User: A tryptophan sits on a strand of my target, a bacterial DUF5615 domain-containing protein, where a nanobody is modelled to bind.

Target: MEKIKLYIDEDLSDRIAVALRSKGFNVVSAHELDMRGKADKEQLAYATKHGRVLLPRNVKHFVILQREYYEKGMSHNGIVVTDYLPLKELSRRITNFLNVRQRDEIKNSLDWLQNYK

Starting nanobody: QLQLQESGPGLVKPSETLSLTCTVSGGSVSSSSYYWGWIRQPPGKGLEWIGHIILIEFTFYNPSLENRVTISVDTSKNQFSLKLSSVTAADTAVYYCARGRARIPRDGRMIPDYRGQGTLVTVSS

Co-folded model of the target and the binder:
Amino acid sequence: MEKIKLYIDEDLSDRIAVALRSKGFNVVSAHELDMRGKADKEQLAYATKHGRVLLPRNVKHFVILQREYYEKGMSHNGIVVTDYLPLKELSRRITNFLNVRQRDEIKNSLDWLQNYK
Amino acid sequence: QLQLQESGPGLVKPSETLSLTCTVSGGSVSSSSYYWGWIRQPPGKGLEWIGHIILIEFTFYNPSLENRVTISVDTSKNQFSLKLSSVTAADTAVYYCARGRARIPRDGRMIPDYRGQGTLVTVSS
Repeated sequence: MEKIKLYIDEDLSDRIAVALRSKGFNVVSAHELDMRGKADKEQLAYATKHGRVLLPRNVKHFVILQREYYEKGMSHNGIVVTDYLPLKELSRRITNFLNVRQRDEIKNSLDWLQNYK
Repeated sequence: QLQLQESGPGLVKPSETLSLTCTVSGGSVSSSSYYWGWIRQPPGKGLEWIGHIILIEFTFYNPSLENRVTISVDTSKNQFSLKLSSVTAADTAVYYCARGRARIPRDGRMIPDYRGQGTLVTVSS
């Protein structure tokens, strides 16, 4: 089974990507990829092009995008949304998510990081 | 403890609107972690996903039913509802309300973690 490659939106600290990589996970952030300031749709398109699951904060915007992708028959590699969390809790939940899910399980779907408490 | 209870008429005439309500106890229909929806099982057949709603406003419907289905939420009563218009005998089924967590798949299919006991709705003259 293929492991998830994660792309963290600019609304989240790039320090989380560094920390997760030190644990052996494949994680990059928008800050590291010069993608700051890009719209939510552009962030999803970039993650999709590079085989990555997108982790953003703006739940409502990404539910809207999920619906748009559904209606237009478009594909992505998965979205996992989160509310604001302190860095330690955010890191813990992302770790749980990456350990529980495989790449094919999340493709074209939207999940909630709070499901991985 | 979460409980889901279907209510509504058990008999509906052809061409009319089937209307069901699900009352939620031990949880909130406003939760950002869950979606709320409806599935049905026609006599002698498998389960069919009807649709679901998330964040009280975003609906995902089975494409075969989408022109006839409305799912909505009443936050003041902690309820969500199903309306299915222009019913025929083919709409006779046991209807279940349900909750799902985890994700919104691309095809919108609901994978419930809770469902109610179900209510038989018969479409007949």

Reply: Every structure and binding effect discussed here is a computed prediction, not a measurement. Numbering runs sequentially along each chain, without an antibody scheme.

User: In the binder's CDR3, I104 rests against target Q66, L110 and that tryptophan, W112, with backbone hydrogen bonds to Q66 and L110. Is I104→F neutral for binding?

Reply: No, it is predicted to be detrimental, so I104 stays. The mutant cannot be placed reliably on the target, perhaps because the ring is too bulky for this spot.

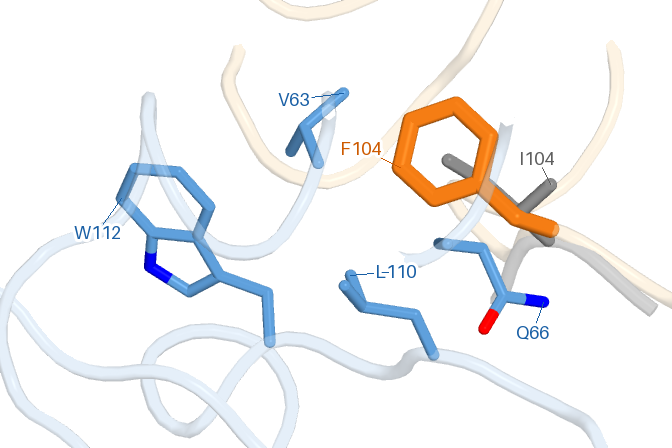
I104→F by target V63, Q66, L110 and W112, with the old side chain gray, the new one orange and target residues blue. Each close-up shows one of several predicted models, with close polar atoms joined by dashes; the description keeps to bonds found in a majority of the models.

User: Binder G108, also in CDR3, only grazes target Y70. Does G108→L leave the target bound more firmly?

Reply: Yes, far more firmly in the prediction, making this the best design so far. Leucine settles against Y70, probably covering aromatic surface that glycine leaves exposed.

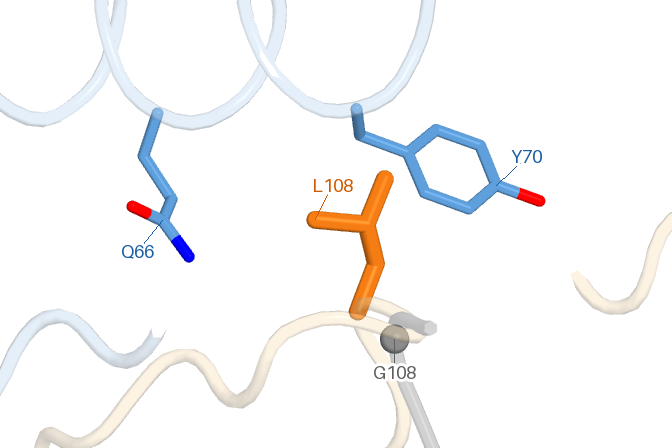
G108→L beside target Q66 and Y70.

User: The binder's I54, in CDR2, leans on target W112. Would dropping I54→V from the panel mean missing a better binder?

Reply: No, predicted binding is about the same, and I54 stays. The shorter valine loses W112, but binder F60, P105 and L108 gain contacts with target V63, Q66 and R67 respectively, which may compensate.

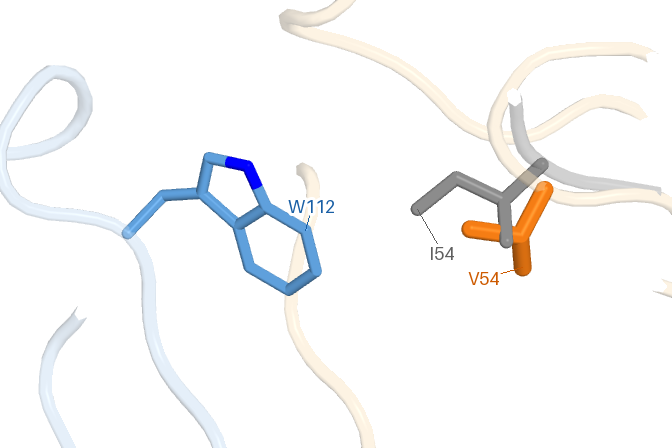
I54→V beside target W112.

User: Binder A102 in CDR3 touches target W112, and its backbone hydrogen-bonds to target N115. Is A102→G a gain-of-affinity substitution?

Reply: No, predicted affinity falls sharply. Glycine merely brushes target D111, W112 and N115, and binder I104 stops packing against target V63 and Q66, despite gains elsewhere. Losing the methyl group probably removes a nonpolar contact and loosens the loop.

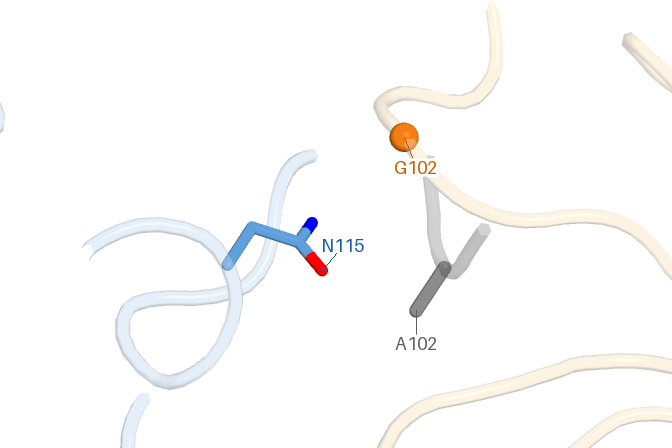
A102→G near target N115, with the old binder laid onto the new pose.

User: The binder's F58, in CDR2, lies against target K60, V63 and I64. How would a mutant carrying F58→S fare?

Reply: Likely far worse than the best design so far. Serine finds no lasting contact, and binder I104 loses its hydrogen bond to target Q66. A small polar group seems unable to cover this largely nonpolar helix surface.

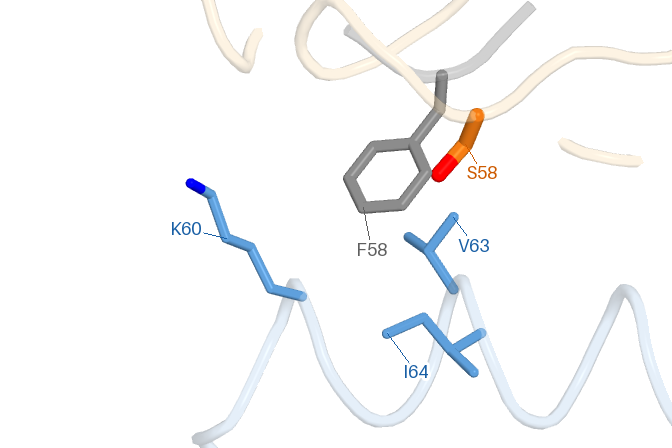
F58→S beside target K60, V63 and I64.

User: Binder I104 now nestles among target V63, Q66, L110 and W112. Is I104→Q a neutral change?

Reply: No, it is predicted to be highly detrimental. The nanobody sits differently, and glutamine makes no stable contact. Its amide probably suits this mostly hydrophobic spot poorly; taken with phenylalanine, that suggests both shape and polarity matter.

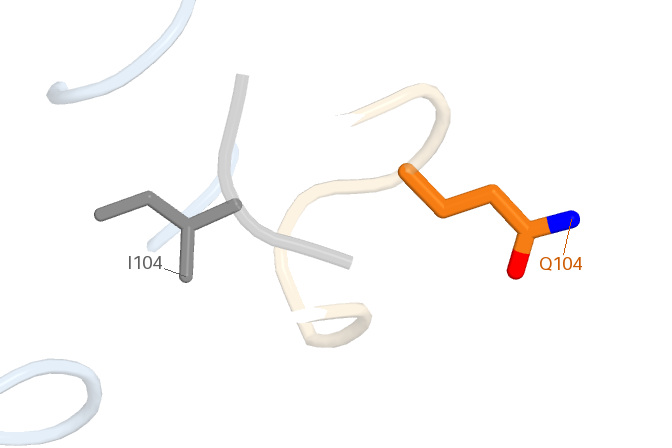
I104→Q, with the old binder laid onto the new pose.

User: Binder L108 rests on target Y70. I'm curious whether L108→V holds the target more firmly.

Reply: No, the modelled hold is much weaker. Valine keeps no consistent contact. It is hydrophobic but one carbon shorter, so reach appears to matter.

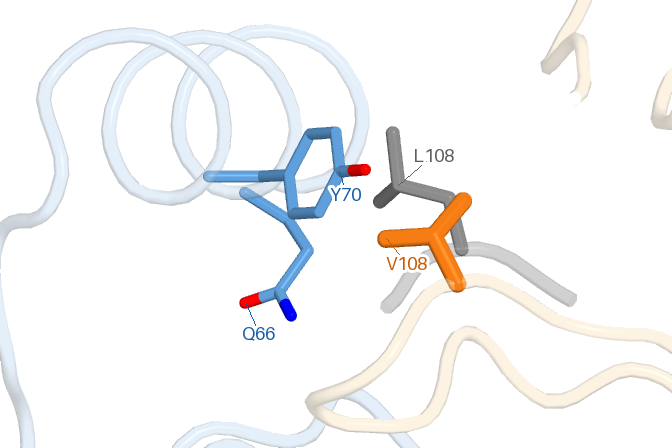
L108→V beside target Q66 and Y70.

User: Binder Y35, in CDR1, has no regular contact with the target. I'm tempted to drop Y35→A. Would I miss a better binder?

Reply: Yes, keep it: predicted binding improves, and it joins G108→L in the best design so far. Alanine has no regular contact either. Binder R103 gains contact with target N115, while binder S32 and I104 lose hydrogen bonds to target Q114 and Q66. These contacts don't explain the gain, though removing the ring might let the loops settle differently.

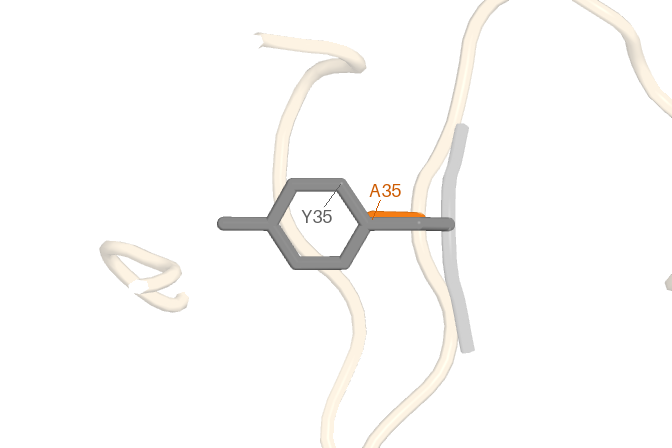
Y35→A, with no target residue close enough to draw.

User: In this new background, binder A102 still meets target W112 and N115. Does A102→G raise affinity here?

Reply: No, it reduces predicted affinity again. Glycine only skims target L110 and W112, and the bond to N115 disappears. Neighbouring binder residues gain hydrogen bonds, apparently not enough to replace alanine's contribution.

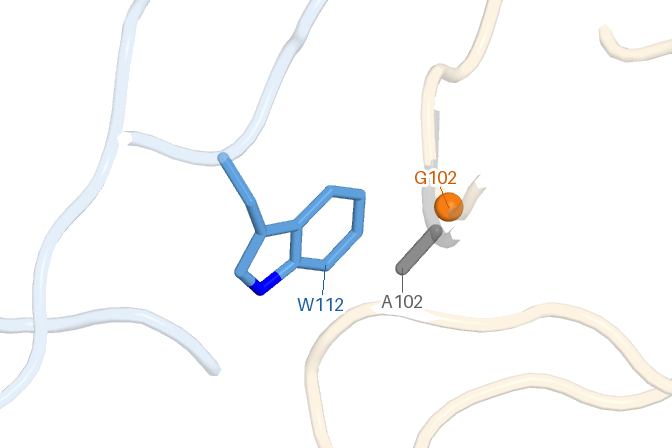
A102→G beside target W112.

User: Binder I54 still leans on target W112. Were the binder to carry I54→V now, how would it fare?

Reply: Likely worse than the best design so far. Valine keeps the W112 contact this time, binder R103 leaves target N115, and the binder's S32 and I104 hydrogen bonds return. The contacts don't clearly explain why it was tolerated earlier; its effect seems to depend on the background.

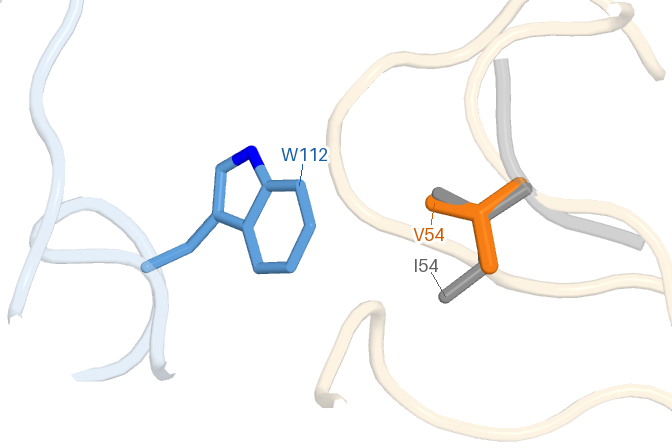
I54→V next to target W112.

User: The binder's R101, in CDR3, lies against target N115. Is R101→E neutral as far as binding goes?

Reply: No, it is computed to be detrimental. Glutamate still touches N115, but binder R103 trades its contact there for a hydrogen bond to target Y116. Reversing the charge may disturb that nearby arginine.

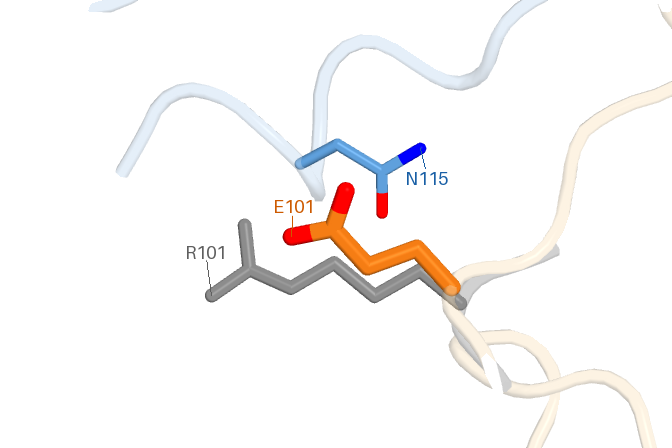
Binder R101→E beside target N115.

User: Returning to binder A102, with its contacts to target W112 and N115, does A102→V give a firmer hold?

Reply: No, the predicted hold is about as firm, so alanine stays. Valine preserves both the W112 packing and the backbone bond to N115, suggesting that either small nonpolar side chain suffices.

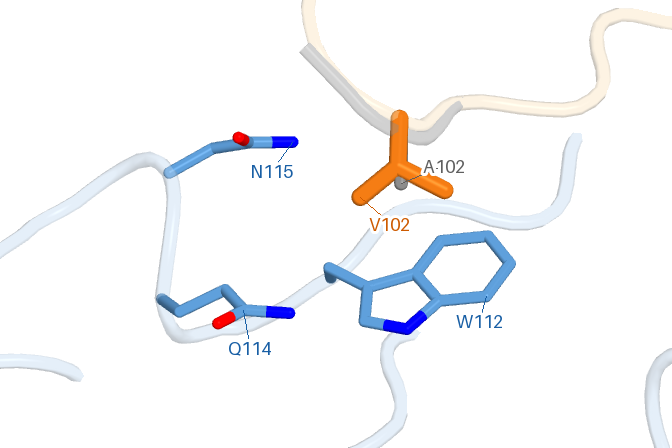
A102→V beside target W112, Q114 and N115.

User: Binder L108 still sits against target Y70. Would skipping the reversion L108→G mean missing a better binder?

Reply: No, drop it; predicted binding declines steeply. The Y70 contact vanishes with no other contact changing, which supports the idea that leucine helps by packing there.

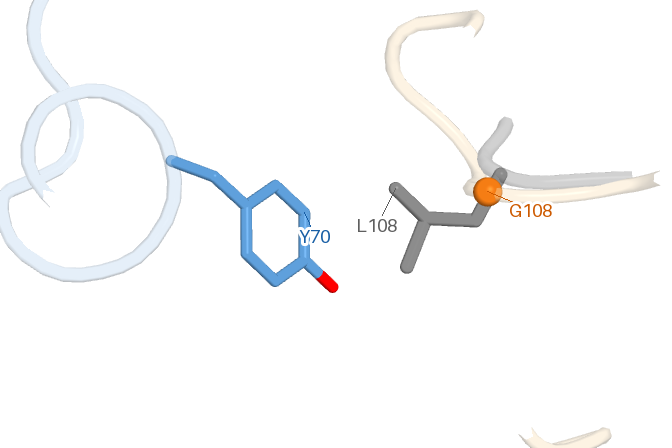
L108→G beside target Y70.

User: Binder S33, in CDR1, hydrogen-bonds to target Q114. Is S33→F a gain-of-affinity substitution?

Reply: No, expected affinity is essentially unchanged, and serine stays. Phenylalanine lies against Q114, and binder I104 regains its bond to target Q66. These gains may offset the lost serine bond.

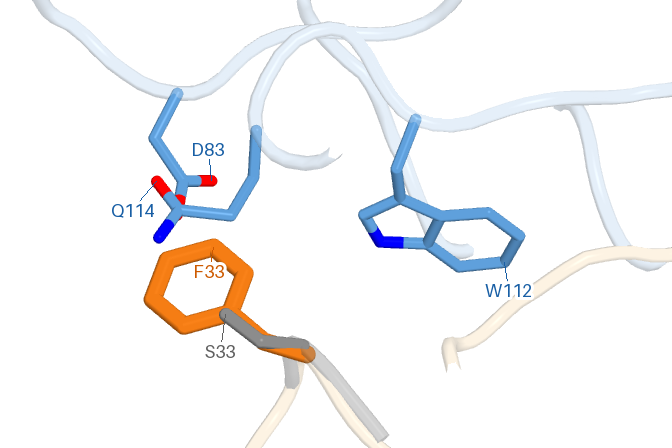
S33→F near target D83, W112 and Q114.

User: Binder R103, in CDR3, touches target D111 and N115 and forms a salt bridge with D111, but sits near the target's own positive R101. How would R103→S fare?

Reply: Likely worse than the best design so far, so arginine stays. Serine scarcely reaches target L110, D111 and W112. Losing the salt bridge and packing probably outweighs any relief from repulsion and the backbone bonds gained by binder I104 and R106.

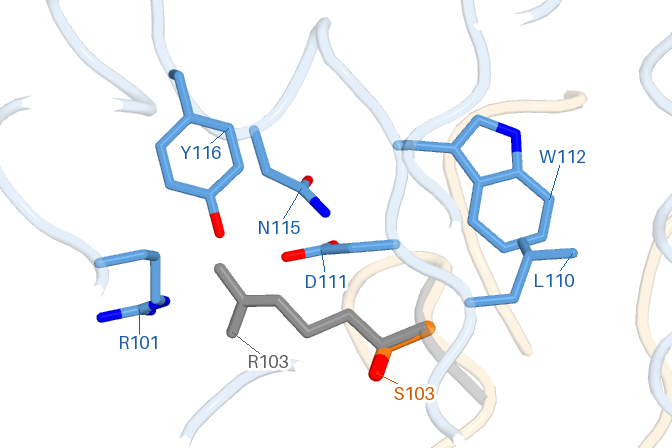
R103→S among target R101, L110, D111, W112, N115 and Y116.

User: Which design comes out best overall?

Reply: The one carrying G108→L and Y35→A. It is predicted to bind far better than the start, with a confidently modelled interface.

Final nanobody: QLQLQESGPGLVKPSETLSLTCTVSGGSVSSSSYAWGWIRQPPGKGLEWIGHIILIEFTFYNPSLENRVTISVDTSKNQFSLKLSSVTAADTAVYYCARGRARIPRDLRMIPDYRGQGTLVTVSS

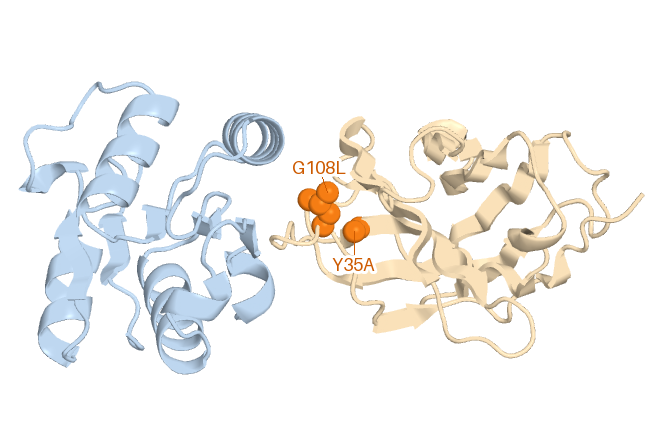
The final complex, with the target pale blue, the binder pale orange and side chains that differ from the start as orange spheres.

User: What does this target want from a binder?

Reply: The predictions favor well-fitted hydrophobic side chains in CDR3 and CDR2. On the binder, that means isoleucine at 104 among target V63, Q66, L110 and W112; leucine at 108 to reach target Y70; phenylalanine at 58 over target K60, V63 and I64; and alanine or valine at 102 against target W112, where isoleucine is also the safer choice for binder position 54.

They also favor binder R103 paired with target D111, binder R101 beside target N115, and alanine over tyrosine at binder position 35, while position 33 accepts serine or phenylalanine. They argue against giving the binder glycine at 102, glycine or valine at 108, phenylalanine or glutamine at 104, serine at 58 or 103, or glutamate at 101.